User: The target is a DinB superfamily protein from Pseudonocardiales, possibly just one domain of it.

Target sequence: MGDDDVDLPEPPSAKAITALLREARSLSRRADKLSSTAAAVDDPTTQQLTAEACASMEQLVHHLMLLERQAQRGERSADRRR

Starting antibody Fv, numbered sequentially along each chain: VH: QVQLQQPGTDLVKPGASVKLSCKASGYYFAYVYMHWVKQRPGQGLEWIGNIYPYDDKINQNEKFKNKATLTVDKSSSTAYMHLSSLTSEDSAVYYCAILKTTISYWGQGTTLTVSS VL: DIVMTQSQKFMSTSVGDRVSVTCKASQNVGSGLAWYQQKPGQSPKALIYSVTDRLSGVPDRFTGSGSGTDFTLTISDVQSEDLTEYFCEQPDRPSTTFGGGTKLEIK

Modelled complex:
Amino acid sequence: MGDDDVDLPEPPSAKAITALLREARSLSRRADKLSSTAAAVDDPTTQQLTAEACASMEQLVHHLMLLERQAQRGERSADRRR
Amino acid sequence: QVQLQQPGTDLVKPGASVKLSCKASGYYFAYVYMHWVKQRPGQGLEWIGNIYPYDDKINQNEKFKNKATLTVDKSSSTAYMHLSSLTSEDSAVYYCAILKTTISYWGQGTTLTVSS
Amino acid sequence: DIVMTQSQKFMSTSVGDRVSVTCKASQNVGSGLAWYQQKPGQSPKALIYSVTDRLSGVPDRFTGSGSGTDFTLTISDVQSEDLTEYFCEQPDRPSTTFGGGTKLEIK
């Protein structure tokens, strides 16, 4: 049992981040639709909580876009260090 | 339905200041960045900056650092842009906009004319 | 900050043609690229987000492509209403920037 990394989960890759980003964008679009529907609900708490959810999804999408760029650069750098 | 209402025109003299307004409705104002965009006649779109009404966090194009000041009034759901030391280079249409990663909404724009 | 460059300010085309509008980013923007259309006297209208994702109501003749720093908006079967101006945009934090614009004109 000399291996120290054989059973570790594969580190995040640009492909894994891109897949998560695709899902996050889909959820963000659905949250925007929910927010549009919530505008017709005369309940300020529902409107506020829906808006907070939309803001959180937007933040996640922006962060994943940053991670995608970083992972693509990191993978190319690793390929060249040999 | 999201609406961003801007006055259609404003006329000012060189050297003066102006405060442009953008009245928002149809969404929860506090948790959405409000952006400001400049467009001179026949020219492209130039991002000025944005403000997050919840905490007044500002991100701004360095070019406009000493020209534009962004504020909000959450109680009236209104965003403001103060432009100082006006010159003819400031004559443009100024848009307020919501620029999300999957949708955008734009005001109709205020045409600012700076004339001697 | 990221600079978005649309190298052609004007392009001549004809109804029924295929035309491609290009946009180059000064840095890798990944998949964070949007396309806008602006008709005279109107506010900009988003066509495409995330390089390729057409918004509801945008005709299939509009296609986005590219990655990283090089992006293209292709209009197949150009219609007369398409002879207007197009901007690219990167909507990433901390700043948002637009390309300089490309006006499509009748040949």
């Amino acid at each position: 049992m000399g291996d120290d990394d054989v059973d570790l989960p594969e580190p995040p890759s640009a492909k894994a981040i891109t897949a998560l980003l695709r899902e996050a964008r889909s959820l963000s679009r659905r949250a925007d639709k929910l927010s549009s529907t919530a505008a017709a609900v005369d309940d300020p708490t529902t409107q506020q909580l829906t808006a907070e959810a939309c803001a959180s999804m937007e933040q996640l999408v922006h962060h994943l876009m940053l991670l995608e760029r970083q992972a693509q650069r990191g993978e190319r750098s690793a390929d060249r260090r040999r | 339905q999201v609406q961003l209402q801007q006055p259609g025109t404003d006329l000012v003299k060189p050297g003066a200041s102006v405060k442009l307004s953008c009245k928002a409705s149809g969404y929860y104002f506090a948790y959405v960045y409000m952006h400001w965009v400049k467009q001179r006649p026949g020219q492209g779109l130039e991002w000025i900056g944005n403000i997050y009404p919840y905490d007044d966090k500002i991100n701004q194009n360095e070019k406009f650092k000493n020209k534009a000041t962004l504020t909000v009034d959450k109680s009236s759901s209104t965003a403001y842009m103060h432009l100082s030391s006006l010159t003819s280079e400031d004559s443009a249409v100024y848009y307020c906009a919501i620029l999300k990663t999957t949708i955008s909404y734009w005001g109709q724009g205020t045409t600012l004319t700076v004339s001697s | 900050d990221i600079v978005m460059t649309q190298s052609q300010k004007f392009m001549s085309t004809s109804v029924g043609d295929r035309v491609s509008v290009t946009c180059k980013a000064s840095q890798n923007v990944g998949s964070g690229l949007a396309w806008y259309q602006q008709k005279p006297g109107q506010s900009p209208k988003a066509l495409i987000y995330s390089v390729t994702d057409r918004l509801s109501g945008v005709p299939d003749r509009f296609t986005g492509s590219g990655s990283g720093t090089d992006f293209t908006l292709t209009i197949s079967d150009v219609q007369s209403e398409d002879l207007t101006e197009y901007f690219c945009e990167q909507p990433d934090r901390p700043s948002t920037t637009f390309g300089g614009g490309t006006k499509l004109e009748i040949k």

Expert: All structures and binding outcomes here are predictions from modelled complexes, not measurements.

User: Does light P94D compromise binding relative to the starting design?

Expert: No, it is a predicted improvement and is carried forward. In CDR-L3, Pro94 has no steady contact, while Asp94 brushes target His62. Light Gln27 and Asn28 gain hydrogen bonds to target Arg73, and light Val29 to Arg69, although light Asp92 loses its Arg69 salt bridge. The benefit may come from how the light loops settle.

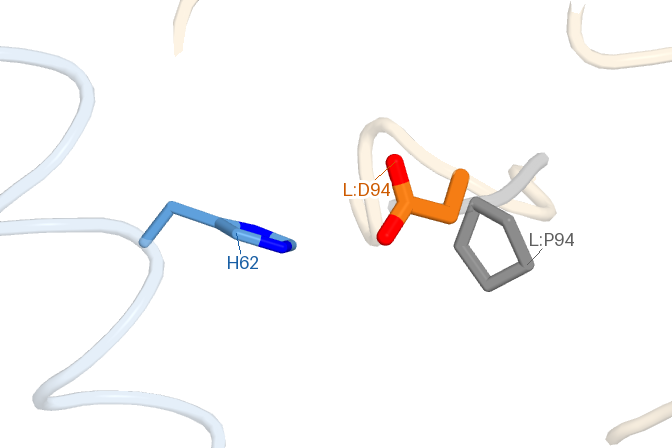
Light P94D beside target His62, with the old side chain gray, the new one orange and target residues blue. Dashes in these pictures mark polar contacts in a single prediction; only those that persist from model to model count as bonds in the text.

User: Characterise the effect of light Q90F.

Expert: Neutral: predicted binding is about the same, so Gln90 stays. This CDR-L3 swap trades a hydrogen bond to target Arg69 for packing against Met65 and Arg69. The new CDR-L1 hydrogen bonds also disappear, so the packing may just offset the losses.

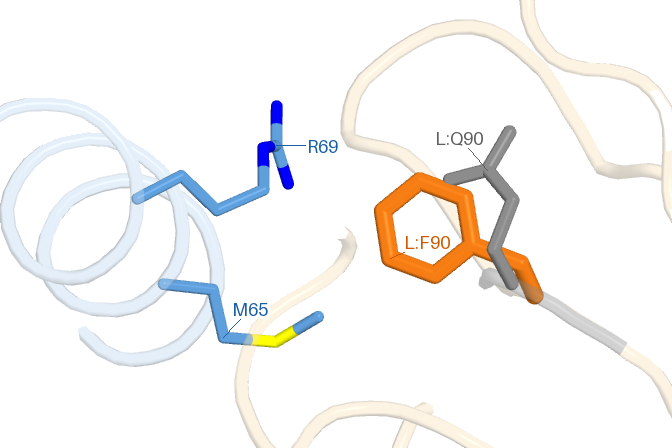
Light Q90F with target Met65 and Arg69.

User: What does heavy Y28Q do to affinity?

Expert: It leaves predicted affinity about level and is not kept. In CDR-H1, Tyr28 rests against target Gln48 and Ala51, and Gln28 against Gln47 and Ala51. The ring seems dispensable.

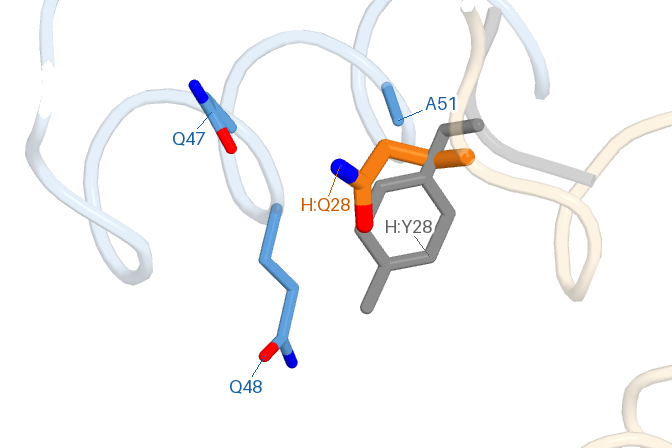
Heavy Y28Q with target Gln47, Gln48 and Ala51.

User: Does light P91V push affinity up or down?

Expert: Up, in the prediction, and it joins P94D in the best design so far. In CDR-L3, Pro91 only grazes target Met65. Val91 packs against it and adds a backbone hydrogen bond to Arg69. A compact hydrophobic side chain suits methionine, and removing proline may let the backbone adjust.

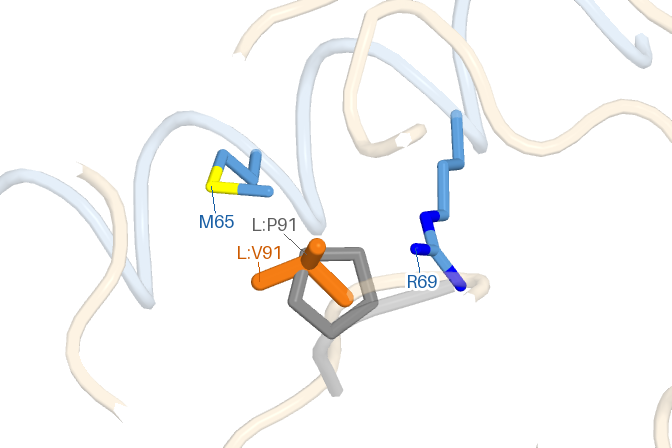
Light P91V with target Met65 and Arg69.

User: Does heavy Y31F compromise binding relative to the best design so far?

Expert: No, it is predicted to match it, and Tyr31 stays. Without the hydroxyl, this CDR-H1 residue loses its hydrogen bonds to target Gln48 and Glu52, but packs against both and Ala51. Those bonds apparently add little.

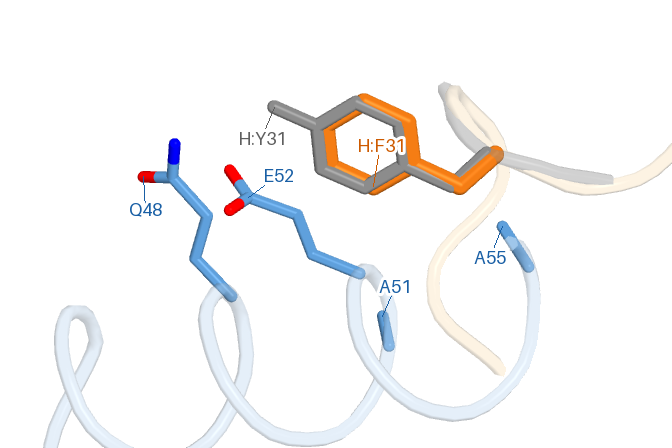
Heavy Y31F with target Gln48, Ala51, Glu52 and Ala55.

User: How would you characterise light D92I?

Expert: Strongly unfavourable: modelled binding suffers greatly. Both residues make only glancing contact from CDR-L3 with target His62 and Arg69, so direct contacts explain little. However, light Val29 loses Arg69 and heavy Thr101 shifts from Met65 to His62. Aspartate's charge may help organise the loops near the arginine.

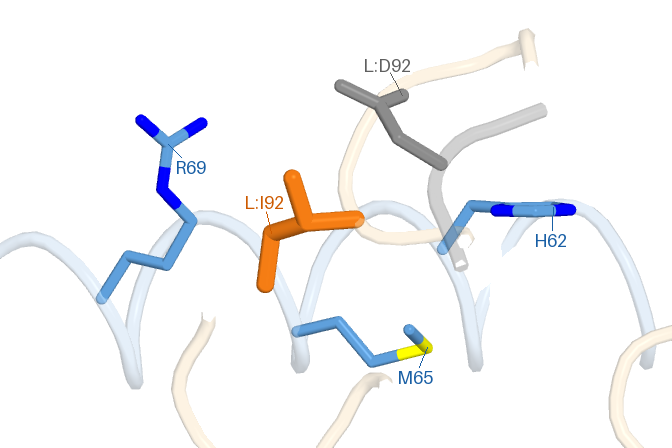
Light D92I with target His62, Met65 and Arg69.

User: What does light D94N do to affinity?

Expert: It reduces predicted affinity. In the best design so far, Asp94 hydrogen-bonds to target His62, whereas Asn94 makes no lasting contact. Light Val29 and Gln90 also let go of Arg69, though light Asp92 regains its salt bridge there. The two side chains are similar in size, which suggests that the charge matters.

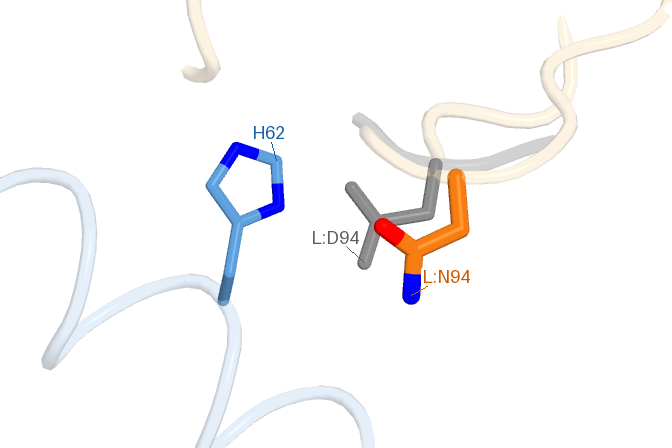
Light D94N with target His62.

User: Does heavy Y31R move affinity up or down?

Expert: Neither direction, the prediction suggests, so it is not adopted. Arg31 keeps the packing on target Ala51 and Glu52, and replaces tyrosine's hydrogen bonds with a salt bridge to Glu52. That shared packing may be what counts.

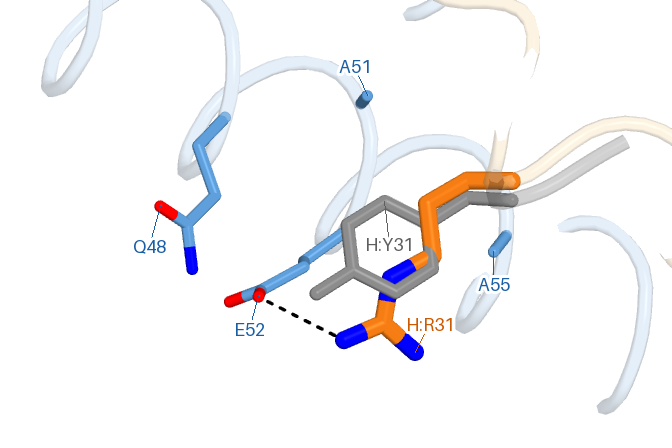
Heavy Y31R with target Gln48, Ala51, Glu52 and Ala55.

User: Does light V91Y compromise binding?

Expert: Yes, severely in the model. Tyr91 still packs against target Met65 but lacks valine's backbone bond to Arg69. Heavy Thr101 loses Met65, and light Gln27 and Asn28 lose their bonds to Arg73. The ring is probably too bulky for this spot.

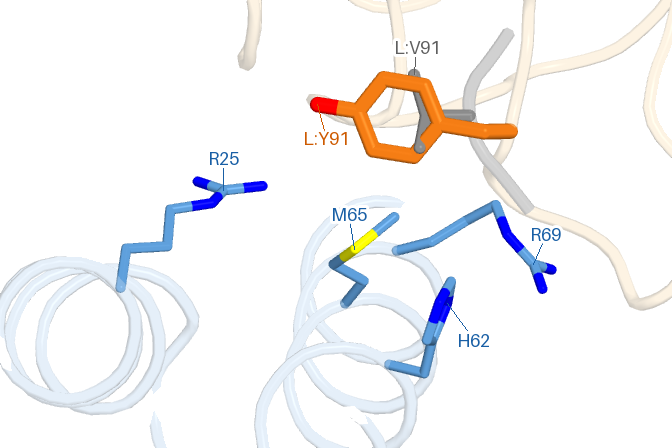
Light V91Y with target Arg25, His62, Met65 and Arg69.

User: Characterise the effect of light D94P.

Expert: Very unfavourable: predicted binding falls sharply. Restoring proline, now alongside light Val91, removes the hydrogen bond to target His62 and the CDR-L1 bonds to Arg69 and Arg73. A salt bridge from light Asp53 to target Arg29 appears but does not compensate.

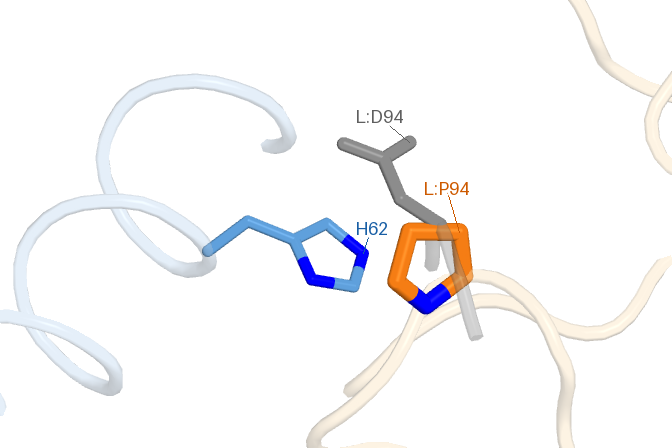
Light D94P with target His62.

User: What does heavy K100N do to affinity?

Expert: It greatly reduces predicted affinity. In CDR-H3, Lys100 forms a salt bridge with target Asp32 and lies against Glu58. The mutant cannot be placed reliably, so its contacts are unknown. A short, neutral side chain presumably serves this acidic patch poorly.

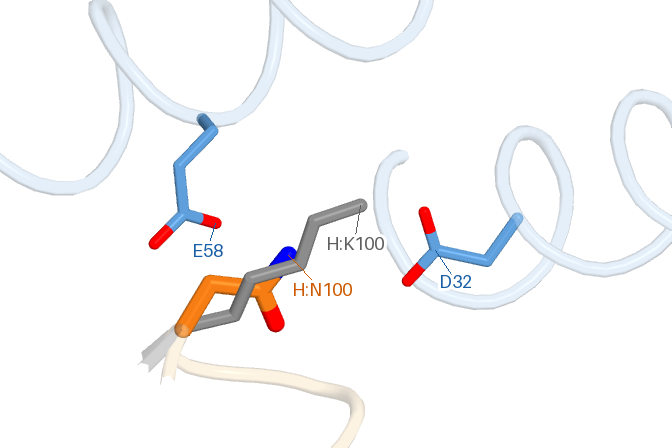
Heavy K100N with target Asp32 and Glu58.

User: Does light S31Q send affinity up or down?

Expert: Down, by prediction. In CDR-L1, Ser31 hydrogen-bonds to both target Arg25 and Glu68. Gln31 keeps the Arg25 bond and a backbone bond to Glu68, but loses the side-chain bond to Glu68, and light Val29 stops packing on Arg69. A short hydroxyl seems to bridge the pair better.

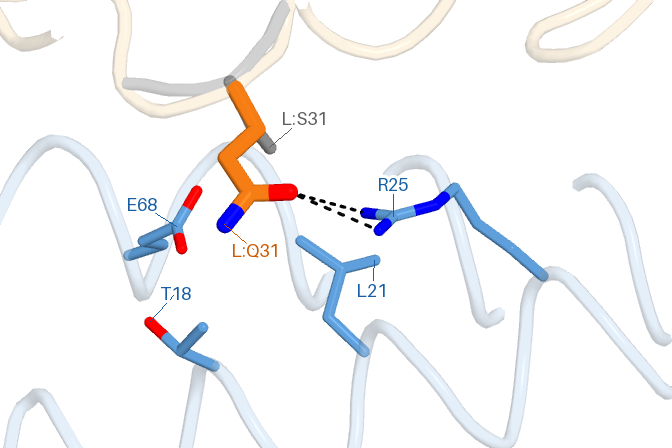
Light S31Q with target Thr18, Leu21, Arg25 and Glu68.

User: Does light G30H compromise binding?

Expert: Yes, the predicted loss is large. In CDR-L1, Gly30 just skims target Glu68, Arg69 and Gln72. His30 packs against all three and hydrogen-bonds to Gln72, but the light-chain bonds to Arg73 vanish, as does heavy Thr101's contact with Met65. The added side chain may wedge the loop away.

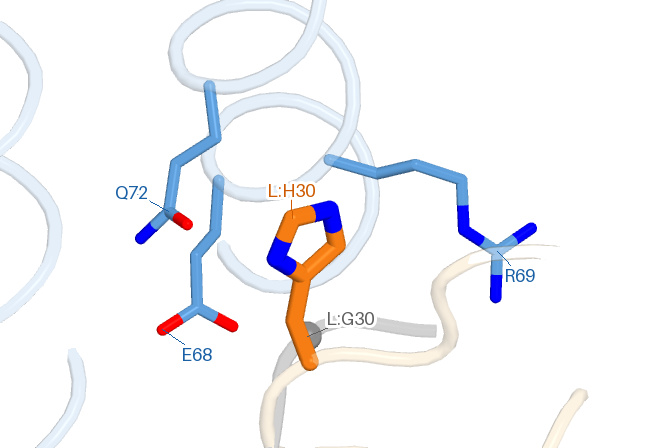
Light G30H with target Glu68, Arg69 and Gln72.

User: What is the effect of light S31R?

Expert: Strongly unfavourable for modelled binding. Arg31 loses serine's hydrogen bonds to target Arg25 and Glu68, making only faint contact with Thr18 and Glu68. Light Val29 also loses its bond to Arg69. Extra length probably hurts, as with glutamine, and target Arg25 may repel the added charge.

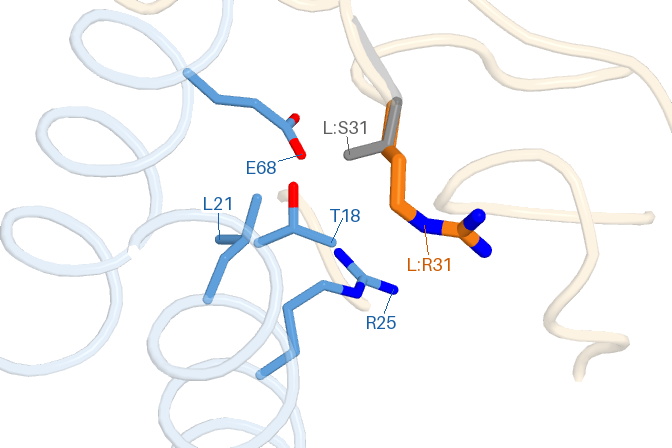
Light S31R with target Thr18, Leu21, Arg25 and Glu68.

User: What does heavy Y28F do to affinity?

Expert: It leaves predicted affinity essentially alone, so Tyr28 remains. Both rings lie against target Gln47, Gln48 and Ala51, and the hydroxyl appears unnecessary.

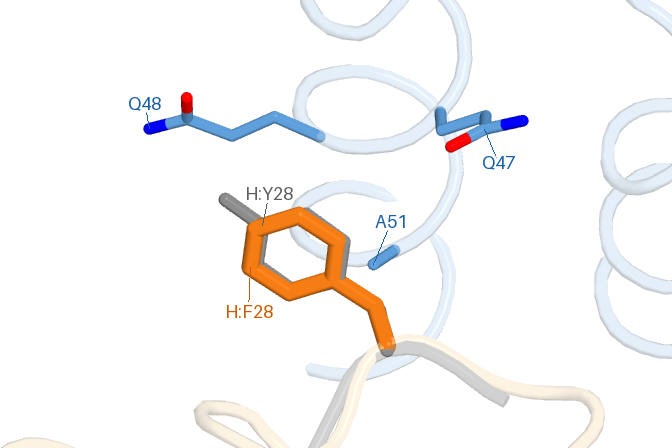
Heavy Y28F with target Gln47, Gln48 and Ala51.

User: Does light D94W push affinity up or down?

Expert: Down, in the model. Trp94 gives up the hydrogen bond to target His62 and merely brushes Asp79, while light Val29 and Gln90 lose Arg69. Bulk does not seem to substitute for the carboxylate.

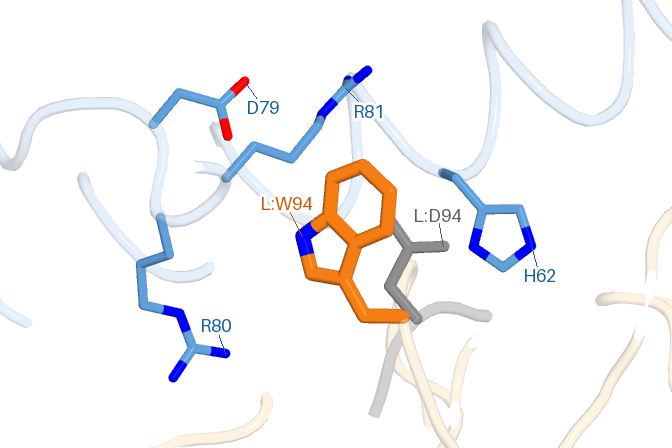
Light D94W with target His62, Asp79, Arg80 and Arg81.

User: Does light G30I compromise binding?

Expert: Yes, by a wide predicted margin. Ile30 packs on target Glu68, Arg69 and Gln72, which glycine hardly reaches, but the same Arg73 and Met65 contacts disappear as with histidine. Two different chemistries giving one result suggests a need for glycine's small size or backbone freedom.

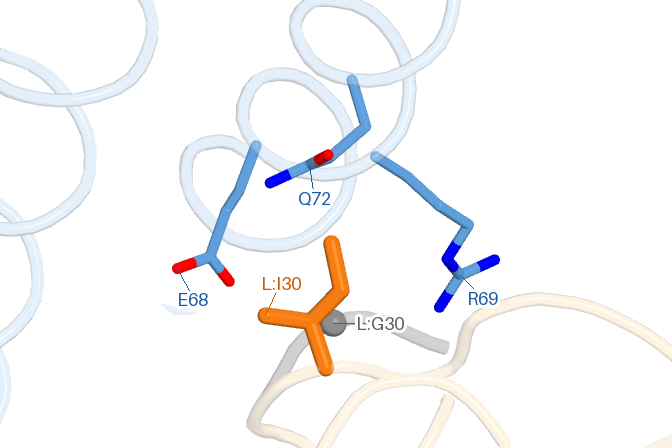
Light G30I with target Glu68, Arg69 and Gln72.

User: Which design is best overall?

Expert: The one with light P91V+P94D. It is predicted to bind far better than the start, and its interface is modelled with confidence.

Final sequence: VH: QVQLQQPGTDLVKPGASVKLSCKASGYYFAYVYMHWVKQRPGQGLEWIGNIYPYDDKINQNEKFKNKATLTVDKSSSTAYMHLSSLTSEDSAVYYCAILKTTISYWGQGTTLTVSS VL: DIVMTQSQKFMSTSVGDRVSVTCKASQNVGSGLAWYQQKPGQSPKALIYSVTDRLSGVPDRFTGSGSGTDFTLTISDVQSEDLTEYFCEQVDRDSTTFGGGTKLEIK

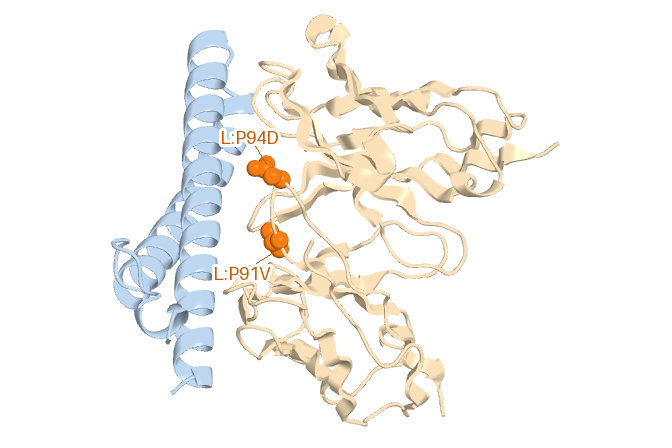
The final complex, with the target pale blue, the binder pale orange and the changed side chains as orange spheres.

User: What does this target want from a binder?

Expert: The predictions favour light loops that sit close against the helical stretch from target His62 to Arg73. In CDR-L3, that means Asp94 facing His62, a compact hydrophobic Val91 against Met65, and Asp92 retained near Arg69. In CDR-L1, they favour Gly30, plus Ser31 bridging target Arg25 and Glu68, with light residues 27 to 29 hydrogen-bonding to Arg69 and Arg73.

On the heavy chain, they favour a long, positive Lys100 by target Asp32 and Glu58. Heavy Thr101, untested here, also holds Glu58 and packs on Val61 and Met65. Heavy 28 and 31 and light 90 tolerate the swaps tried, without predicted gain.

The models argue against removing the charges at light 92, light 94 or heavy 100, and against extra bulk at light 30, light 31 or, beyond valine, light 91. New contacts at one position can cost the hydrogen bonds around it.